Substitutions in an antibody against a nucleotidyl transferase domain protein

The target was a polymerase nucleotidyl transferase domain-containing protein from Hyphomicrobiales.

Target sequence: MTQGGLSPSLDAAVERLRALAPVERVILFGSRARGDHDHDSDWDLCVLLNDDIPPGIYTPGAMWRAVRDLGLPIHVVPMRRSVYEAKRLDVNALAHDVAREGIVLFDEAAGPRP

Starting antibody Fv, numbered sequentially along each chain: VH: QVQLQESGPGLVKPSETLSLTCTVSGFSVSKGAWHWVRQAPGKGLEWLGVILGGEITFYNTPFTSRLTISVDTSKNQFSLKLSSVTAADTAVYYCARRSGVAVSHWGQGTLVTVSS VL: EIVLTQSPDFQSVTPKEKVTITCRASQSVEENLHWYQQKPDQSPKLLIKHATELESGIPSRFSGSGSGTDFTLTINSLEAEDAATYYCQQLYPFPFTFGQGTKLEIK

This is the structural model for those sequences.
């Protein structure tokens, strides 16, 4: 669940991803999170998953298929939470960019909204 | 070098709409992240909202029904409208820009008093 | 919403001494914690970004440390012009929040 005036389609994307997979966090990153996008830029979503998932189930393709009909050009990057934590300070890793510039749209640790 | 300057009425009547404009120079308002922050007299800083790339908005929870942030690219400005104001909305209002990871460029602030 | 709690609320300090101010987040913000200085009738000024990174033009007597939930701003040799109110801010999840502030005055 996002806060503020986020697009209904982006809210729906977050909800579908949460219904599909054991999502711990959804983070908007890339040009749209920086505000340097153009109209046709992708909505880049990093989806942090519980480490206990089987390999090969929650692929980028599987995640994209869950959101592809929402009318936004969404690009989904799934990542295990442990991989994110190991890499978020590594300047050569995607996790670093996600951690520095990302906007958290959902975080299971935040609990229910009042 | 990026510069920001708030403008608008210093006095607004209760129940009316507070409207402020931030004029930006040195960078295009259609890019980047543009924030509004306020500070009631003698109180701390309160984040109100942000507009990203001139179109994506996030508002602080208490303001979601009353706050609108928008851009005017032809004047290189972004604006705040806060409806149904009360005395609790009296504050210095700052516009600001995030550069990289932090909000680093601030306007001078403008005091808005809500009083009949 | 993430609550940022600063300590102390107020401190009267002696020039040349070391001063520490803490900020505790109600849940982890990783390194997304920033420190601002605000002097009376002035706009906030960014001092430290991303927990530990000194902003360009800020004197090296200022430093930041911490990660996760516990953060510290340190002024190693306090100067008279450092009398101000200091705020921490998180930019991790929305809504972005500030700490309540720490006011430093010079003895």
């Amino acid at each position: 669940m996002t806060q503020g005036g986020l697009s209904p389609s982006l809210d729906a994307a977050v909800e579908r991803l949460r219904a599909l997979a054991p999502v711990e966090r959804v983070i908007l990153f890339g040009s749209r999170a920086r505000g340097d996008h153009d109209h046709d830029s992708d909505w880049d979503l990093c989806v942090l998953l519980n480490d206990d998932i089987p390999p090969g189930i929650y692929t980028p393709g599987a995640m994209w298929r869950a959101v592809r009909d929402l009318g936004l050009p969404i690009h989904v990057v799934p990542m295990r939470r442990s991989v994110y934590e190991a890499k978020r300070l590594d300047v050569n890793a995607l996790a670093h960019d996600v951690a520095r510039e990302g906007i958290v749209l959902f975080d299971e640790a935040a609990g229910p909204r009042p | 070098q990026v510069q920001l300057q708030e403008s608008g009425p210093g006095l607004v009547k209760p129940s009316e709409t507070l409207s402020l404009t931030c004029t930006v120079s040195g960078f295009s308002v259609s890019k980047g992240a543009w924030h509004w922050v306020r500070q009631a007299p003698g109180k701390g800083l309160e984040w109100l909202g942000v507009i990203l790339g001139g179109e994506i908005t996030f508002y602080n929870t208490p303001f979601t029904s009353r706050l609108t942030i928008s851009v005017d690219t032809s004047k290189n400005q972004f604006s705040l409208k806060l409806s149904s104001v009360t005395a609790a909305d009296t504050a210095v209002y700052y516009c600001a820009r995030r550069s990289g990871v932090a909000v680093s460029h601030w306007g001078q602030g403008t005091l808005v008093t809500v009083s009949s | 919403e993430i609550v940022l709690t600063q300590s102390p609320d107020f401190q009267s300090v002696t020039p040349k001494e070391k001063v520490t101010i803490t900020c505790r987040a109600s849940q982890s913000v990783e390194e997304n914690l920033h420190w601002y200085q605000q002097k009376p009738d002035q706009s906030p000024k960014l001092l430290i970004k991303h927990a530990t990174e000194l902003e360009s033009g800020i004197p090296s007597r200022f430093s930041g440390s911490g990660s996760g939930t516990d953060f510290t701003l340190t002024i190693n040799s306090l100067e008279a012009e450092d009398a101000a109110t200091y705020y921490c801010q998180q930019l991790y999840p929305f809504p972005f929040t500030f700490g309540q502030g720490t006011k430093l005055e010079i003895k």

All structures here were computed, and every effect on binding is a prediction that has not been checked by experiment.

The first step changed light-chain proline 95 to aspartate in CDR-L3, where the proline had no steady contact with the target. The result was a large predicted loss, and the starting design remained the running best. The variant could not be placed reliably on the target, so contacts offered no explanation. Proline restricts the backbone and may have held this loop in shape.

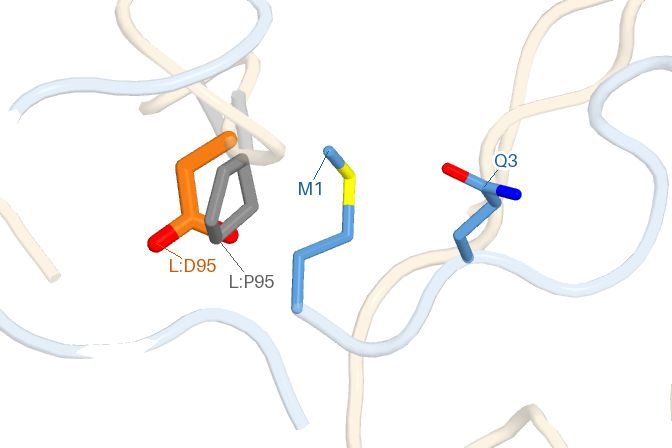
Light-chain proline 95 to aspartate near target Met1 and Gln3, with the old side chain gray, the new one orange and target residues blue. These views use one predicted model apiece and draw its polar contacts as dashes; the discussion ignores those that don't recur across predictions.

In the same loop, the next step changed light-chain proline 93 to arginine. This proline rested against Val104, on a target strand. The substitution brought a large predicted gain and became the running best. Arginine kept that contact, light-chain Tyr92 gained a backbone-to-backbone hydrogen bond with target Val104, and light-chain Phe96 met target Ile103, although heavy-chain Phe58 left target Ile103 and Leu105. Replacing the proline probably let the loop settle along the strand.

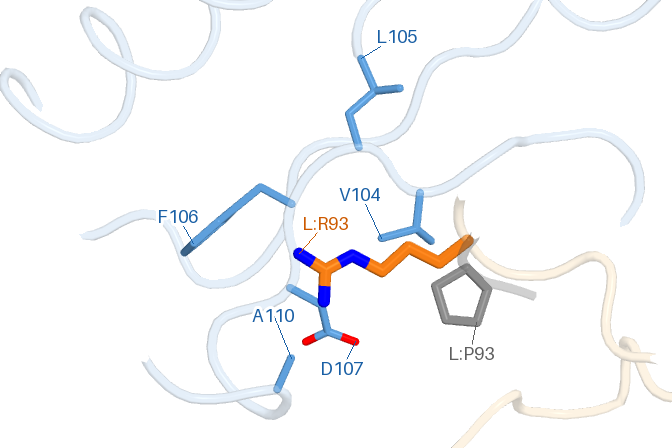
Light-chain proline 93 to arginine, beside target Val104 and Asp107.

Light-chain arginine 93 to glutamate then reversed the charge lying against target Val104. This was predicted to be harmful, and arginine stayed. Glutamate still touched the valine but sat close to target Asp107, suggesting repulsion between the acidic side chains.

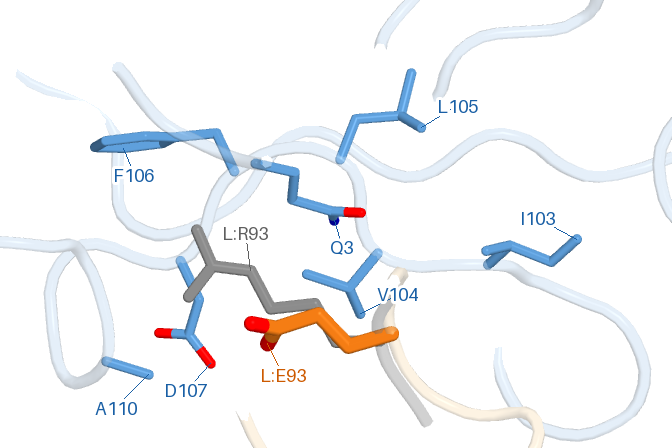
Light-chain arginine 93 to glutamate, with target Gln3, Val104 and Asp107.

The fourth step combined heavy-chain lysine 31 to serine in CDR-H1 with heavy-chain glycine 53 to serine in CDR-H2. The lysine had leaned on target Asp36, while the glycine only grazed target Gly35 and His37. Together they gave a predicted gain, and both were carried forward. The antibody shifted on the target: heavy-chain Ser31 made a backbone hydrogen bond to target His37, and heavy-chain Ser53 hydrogen-bonded to target Arg32 and His37 while fitting against Arg32 and Trp43. Heavy-chain Leu52 also reached target Trp43. A closer fit of CDR-H2 may explain the gain, but neither substitution was tested alone.

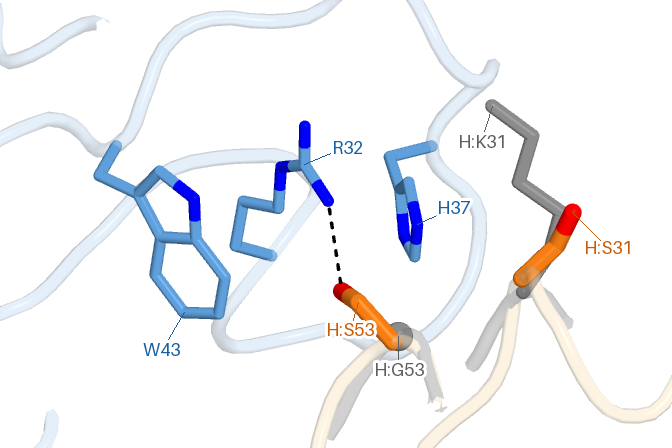
Heavy-chain lysine 31 to serine and glycine 53 to serine, with the old binder laid onto the new pose beside target Arg32, His37 and Trp43.

Next came light-chain glutamate 30 to arginine in CDR-L1. The glutamate formed salt bridges with target Arg25 and Arg88 and a hydrogen bond with target Tyr84, though it lay near the like-charged target Glu85. A large predicted loss followed, so glutamate was retained. Arginine paired with target Glu85 but brought positive charge close to both target arginines, and that repulsion probably outweighed the new salt bridge.

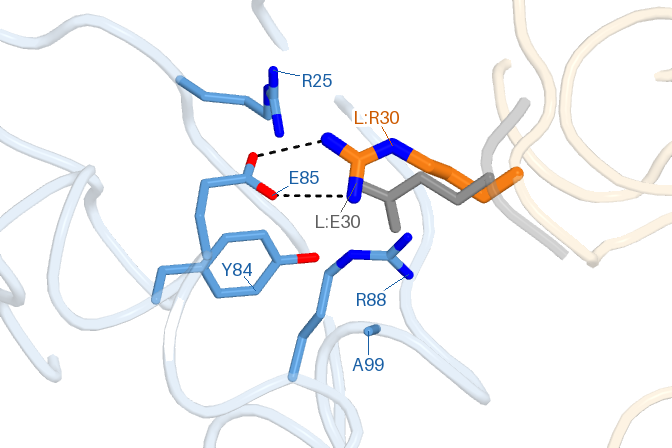
Light-chain glutamate 30 to arginine, among target Arg25, Tyr84, Glu85 and Arg88.

Light-chain arginine 93 to alanine shortened the side chain resting on target Val104. It was a predicted loss and was dropped. Alanine only brushed target Ile103 and Val104. Read with the proline and glutamate variants, this suggested that removing proline was only part of the benefit, and that arginine's reach or charge also mattered.

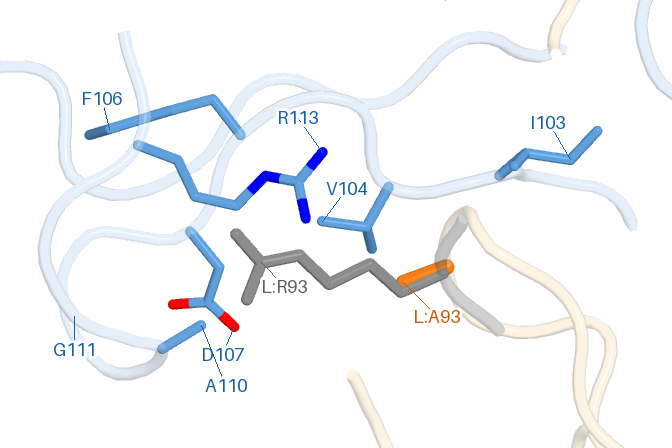
Light-chain arginine 93 to alanine, near target Ile103, Val104 and Asp107.

The seventh step paired light-chain glutamine 27 to aspartate with light-chain histidine 50 to tyrosine. The glutamine, in CDR-L1, scarcely reached target Ala110, and the histidine, in CDR-L2, lay against target Arg100. The pair was predicted to be harmful and was not kept. Aspartate found no steady partner, while tyrosine preserved the arginine contact and hydrogen-bonded to the backbone of target Ala99. Across the interface, however, heavy-chain Ser53 lost its hold on target Arg32. That distant change may have been the cost, though it could not be assigned to either substitution.

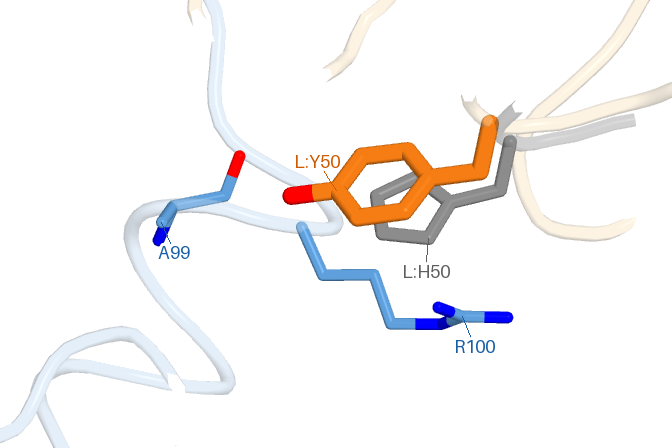
Light-chain histidine 50 to tyrosine, beside target Ala99 and Arg100.

Heavy-chain serine 53 to asparagine enlarged the residue nestled among target Arg32, His37 and Trp43. The predicted loss was large, and serine stayed. Asparagine held only the histidine, and heavy-chain Arg97, Arg98 and Gly100 in CDR-H3 lost their hydrogen bonds to the target backbone from Ala33 to Gly35. The site probably had too little room for the larger side chain.

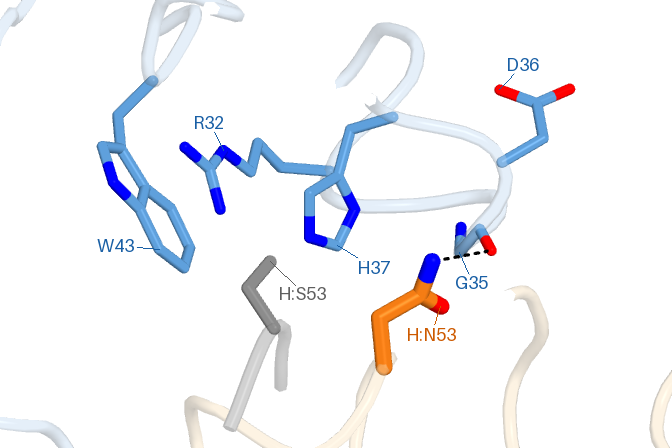
Heavy-chain serine 53 to asparagine, with target Arg32, Gly35, His37 and Trp43.

In CDR-L1, light-chain asparagine 32 to valine replaced a residue that hydrogen-bonded to the backbone of target Ala99. This gave a predicted loss, leaving the running best unchanged. Valine, whose side chain cannot form hydrogen bonds, made only glancing contact with target Ala99 and Arg100. Heavy-chain contacts with target Leu10, Arg34 and Leu105 also disappeared, so the cost may have reflected a wider loosening.

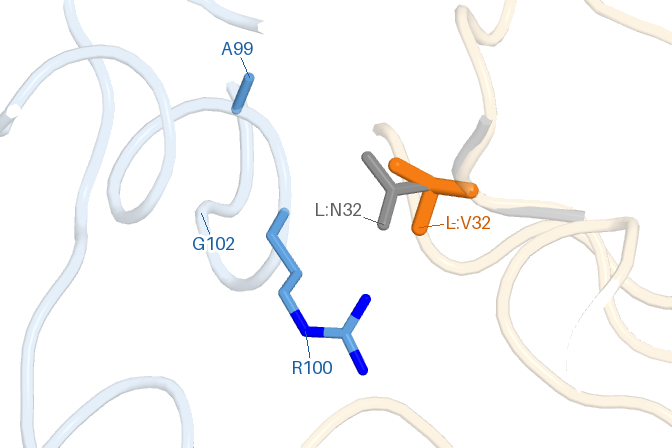
Light-chain asparagine 32 to valine, near target Ala99 and Arg100.

The tenth step joined heavy-chain serine 99 to aspartate in CDR-H3 with light-chain phenylalanine 96 to valine in CDR-L3. The serine had skimmed target Arg34, and the phenylalanine had pressed on target Ile103. The combination was predicted to be harmful and was set aside. Neither new residue made steady contact, although light-chain Leu91 now touched target Ile103. Valine was plausibly too short to replace the aromatic ring, but the aspartate may have contributed too.

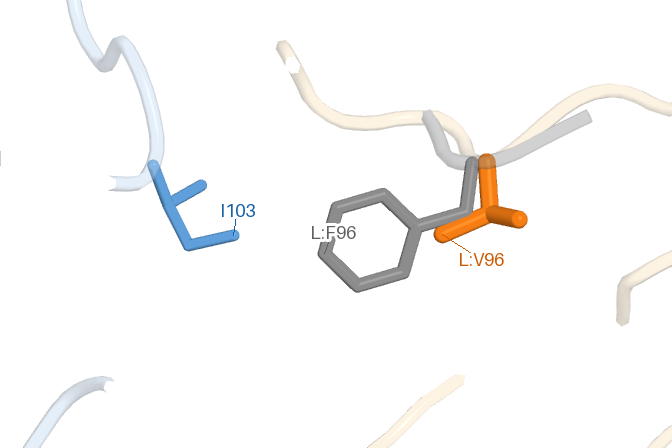
Light-chain phenylalanine 96 to valine, beside target Ile103.

Heavy-chain phenylalanine 58 to isoleucine was then tried with light-chain glutamate 30 to methionine. The CDR-H2 phenylalanine touched target Leu6 and Leu105, while the glutamate bridged target Arg25 and Arg88. The pair was predicted to be harmless but no improvement, so the running best stood. Isoleucine lay against target Gly5 and Leu6, and methionine against target Arg88 and Ala99. Unless the substitutions offset each other, neutral packing could replace the salt bridges, which pointed again to positive charge as the trouble with arginine at light-chain position 30.

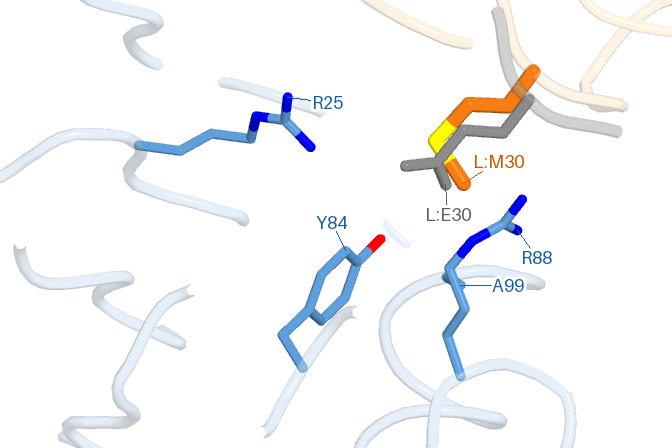
Light-chain glutamate 30 to methionine, among target Arg25, Tyr84, Arg88 and Ala99.

Heavy-chain arginine 98 to serine altered a CDR-H3 residue that hydrogen-bonded to the backbone of target Ala33 and Glu101. It produced a large predicted loss and was discarded. Serine lost those bonds and hardly reached target Arg34. Arginine's long side chain, tipped with hydrogen-bond donors, seemed to tie separate stretches of the target to the antibody across a distance serine could not span.

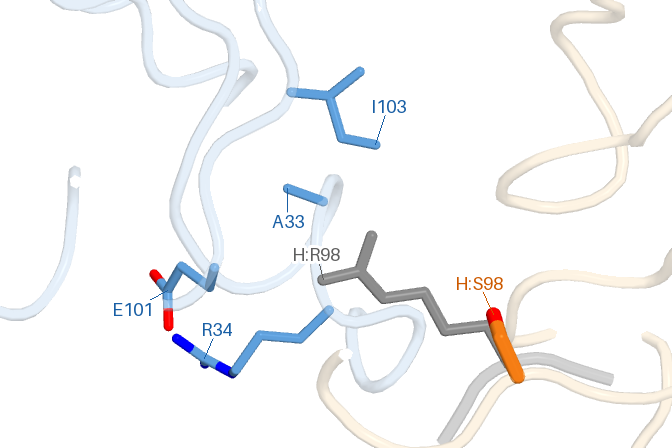
Heavy-chain arginine 98 to serine, with target Ala33, Arg34 and Glu101.

The thirteenth step changed heavy-chain alanine 33 to asparagine in CDR-H1, where alanine made only faint contact with target Gly35. This was predicted to be helpful and became the running best. Asparagine settled against that glycine and hydrogen-bonded to the backbone of target Arg32 and Ala33. Its amide probably suited the end of this target helix, where backbone groups often lack partners within the helix.

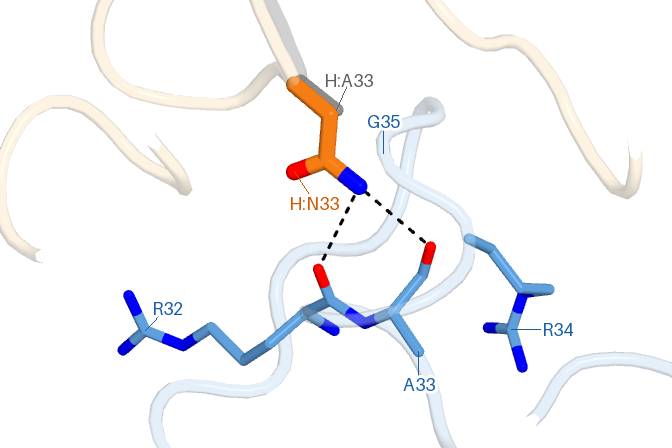
Heavy-chain alanine 33 to asparagine, beside target Arg32, Ala33 and Gly35.

Light-chain glutamate 31 to tyrosine followed, at a CDR-L1 position that formed a salt bridge with target Arg88. Predicted binding was about the same, and glutamate stayed. The tyrosine lay on neighboring target Leu89, so hydrophobic contact apparently made up for the charge pair.

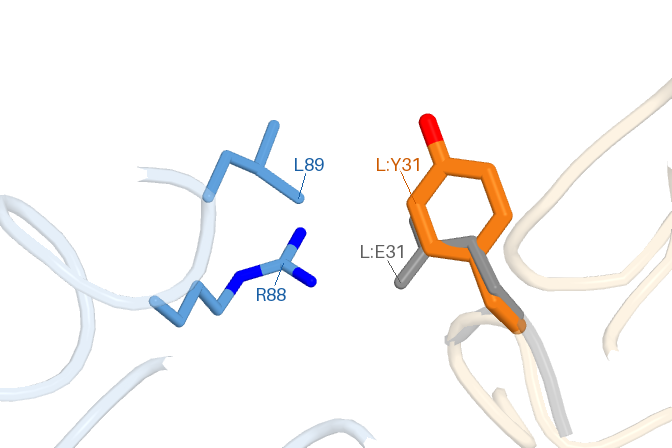
Light-chain glutamate 31 to tyrosine, near target Arg88 and Leu89.

In CDR-H2, heavy-chain glutamate 55 to valine replaced a residue that formed a salt bridge with target Arg32 and touched target Trp43. The substitution was predicted to be harmless, though it was not adopted. Valine only grazed target Trp43 and Leu72. The salt bridge may have been worth little overall, since charged groups must shed water to pair.

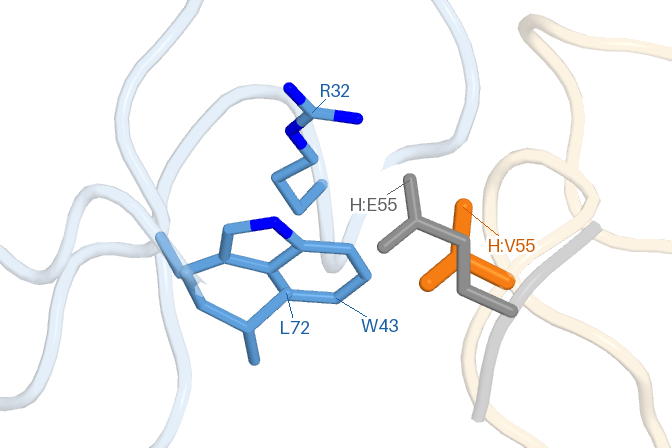
Heavy-chain glutamate 55 to valine, with target Arg32, Trp43 and Leu72.

The sixteenth step combined light-chain glutamate 31 to tryptophan with light-chain phenylalanine 94 to tryptophan. The glutamate paired with target Arg88, and the CDR-L3 phenylalanine covered target Ile103 and Leu105. The outcome was a large predicted loss, and neither was kept. Light-chain Trp31 met target Leu89, much as tyrosine had. Light-chain Trp94 retained target Leu105 but left Ile103 for Gly4, Gly5 and Leu6. Since tyrosine had been tolerated at position 31, excess bulk at 94 was the likelier cause, though it was not isolated.

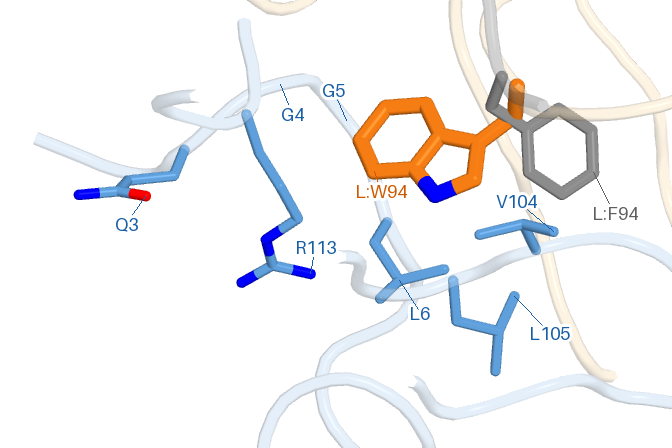
Light-chain phenylalanine 94 to tryptophan, near target Gly4, Gly5, Leu6 and Leu105.

Heavy-chain isoleucine 56 to leucine reshaped a CDR-H2 side chain lying against target Leu10 and Trp43. There was no clear predicted gain or loss, so isoleucine remained. Leucine kept those partners and added target Ser7 and Leu72, while heavy-chain Phe58 lost target Leu105. This hydrophobic patch seemed to accept either shape.

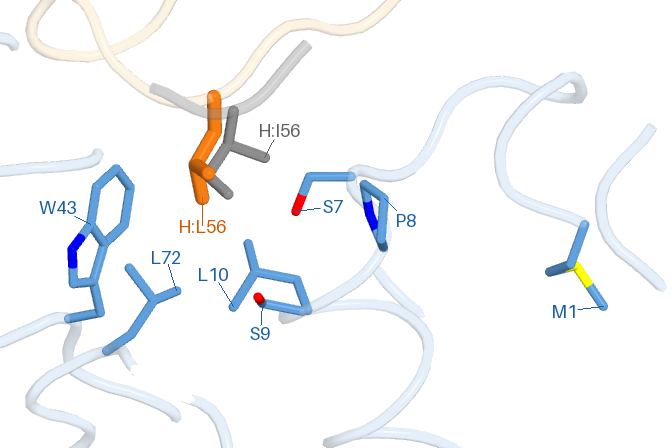
Heavy-chain isoleucine 56 to leucine, among target Ser7, Leu10, Trp43 and Leu72.

Another step paired heavy-chain threonine 57 to serine with light-chain phenylalanine 94 to leucine. The CDR-H2 threonine had no lasting target contact, while the phenylalanine sat on target Ile103 and Leu105. The pair was predicted to be harmless, and the running best was unchanged. Serine likewise found no partner, and leucine held target Ile103 alone, suggesting that a smaller hydrophobic residue could suffice if it stayed on that isoleucine.

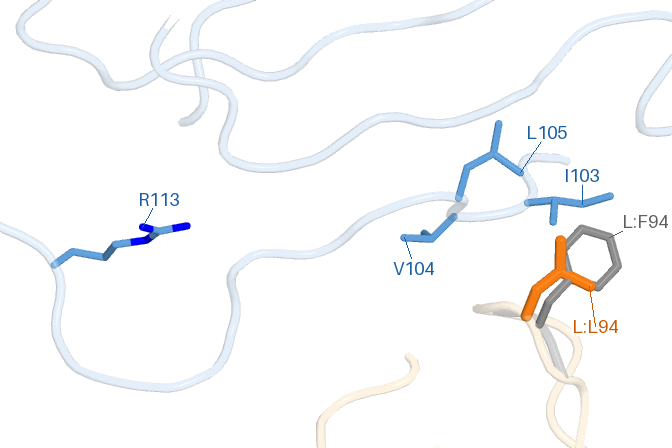
Light-chain phenylalanine 94 to leucine, beside target Ile103 and Leu105.

The best design overall came from the thirteenth step. It carried light-chain proline 93 to arginine and three heavy-chain substitutions: lysine 31 to serine, alanine 33 to asparagine and glycine 53 to serine. It showed a large predicted gain over the start, and its interface was modeled with confidence.

Final sequence: VH: QVQLQESGPGLVKPSETLSLTCTVSGFSVSSGNWHWVRQAPGKGLEWLGVILSGEITFYNTPFTSRLTISVDTSKNQFSLKLSSVTAADTAVYYCARRSGVAVSHWGQGTLVTVSS VL: EIVLTQSPDFQSVTPKEKVTITCRASQSVEENLHWYQQKPDQSPKLLIKHATELESGIPSRFSGSGSGTDFTLTINSLEAEDAATYYCQQLYRFPFTFGQGTKLEIK

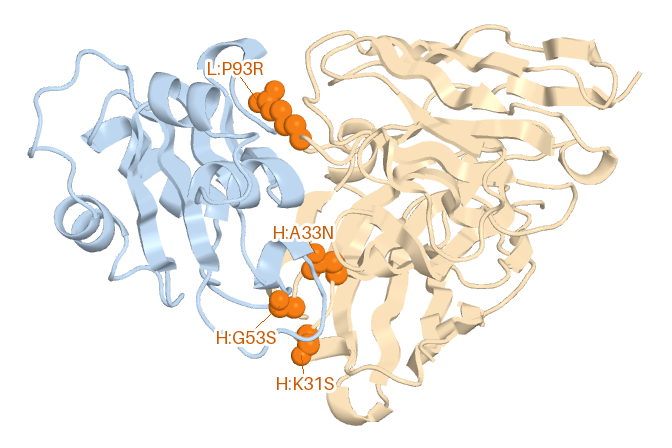
The whole final complex, with the target pale blue, the binder pale orange and side chains that differ from the start as orange spheres.

Against this target, the predictions favored hydrogen bonds to the backbone from Arg32 to Gly35, particularly from asparagine at heavy-chain position 33 and arginine at heavy-chain 98. Beside target Arg32 and Trp43 they favored a small serine at heavy-chain 53, with isoleucine or leucine at heavy-chain 56 covering the adjacent hydrophobic patch. Along the target strand from Ile103 to Leu105, they favored arginine at light-chain 93 and, judging from paired substitutions, phenylalanine or leucine at light-chain 94 and phenylalanine at light-chain 96. Light-chain Asn32 and Pro95 were worth keeping, although the proline had no steady target contact.

The salt bridges from light-chain positions 30 and 31 and heavy-chain 55 appeared replaceable by neutral residues. What the predictions argued against was positive charge facing target Arg25 and Arg88, negative charge beside target Asp107, a short side chain at heavy-chain 98, and added bulk at heavy-chain Ser53 or, less certainly, light-chain Phe94.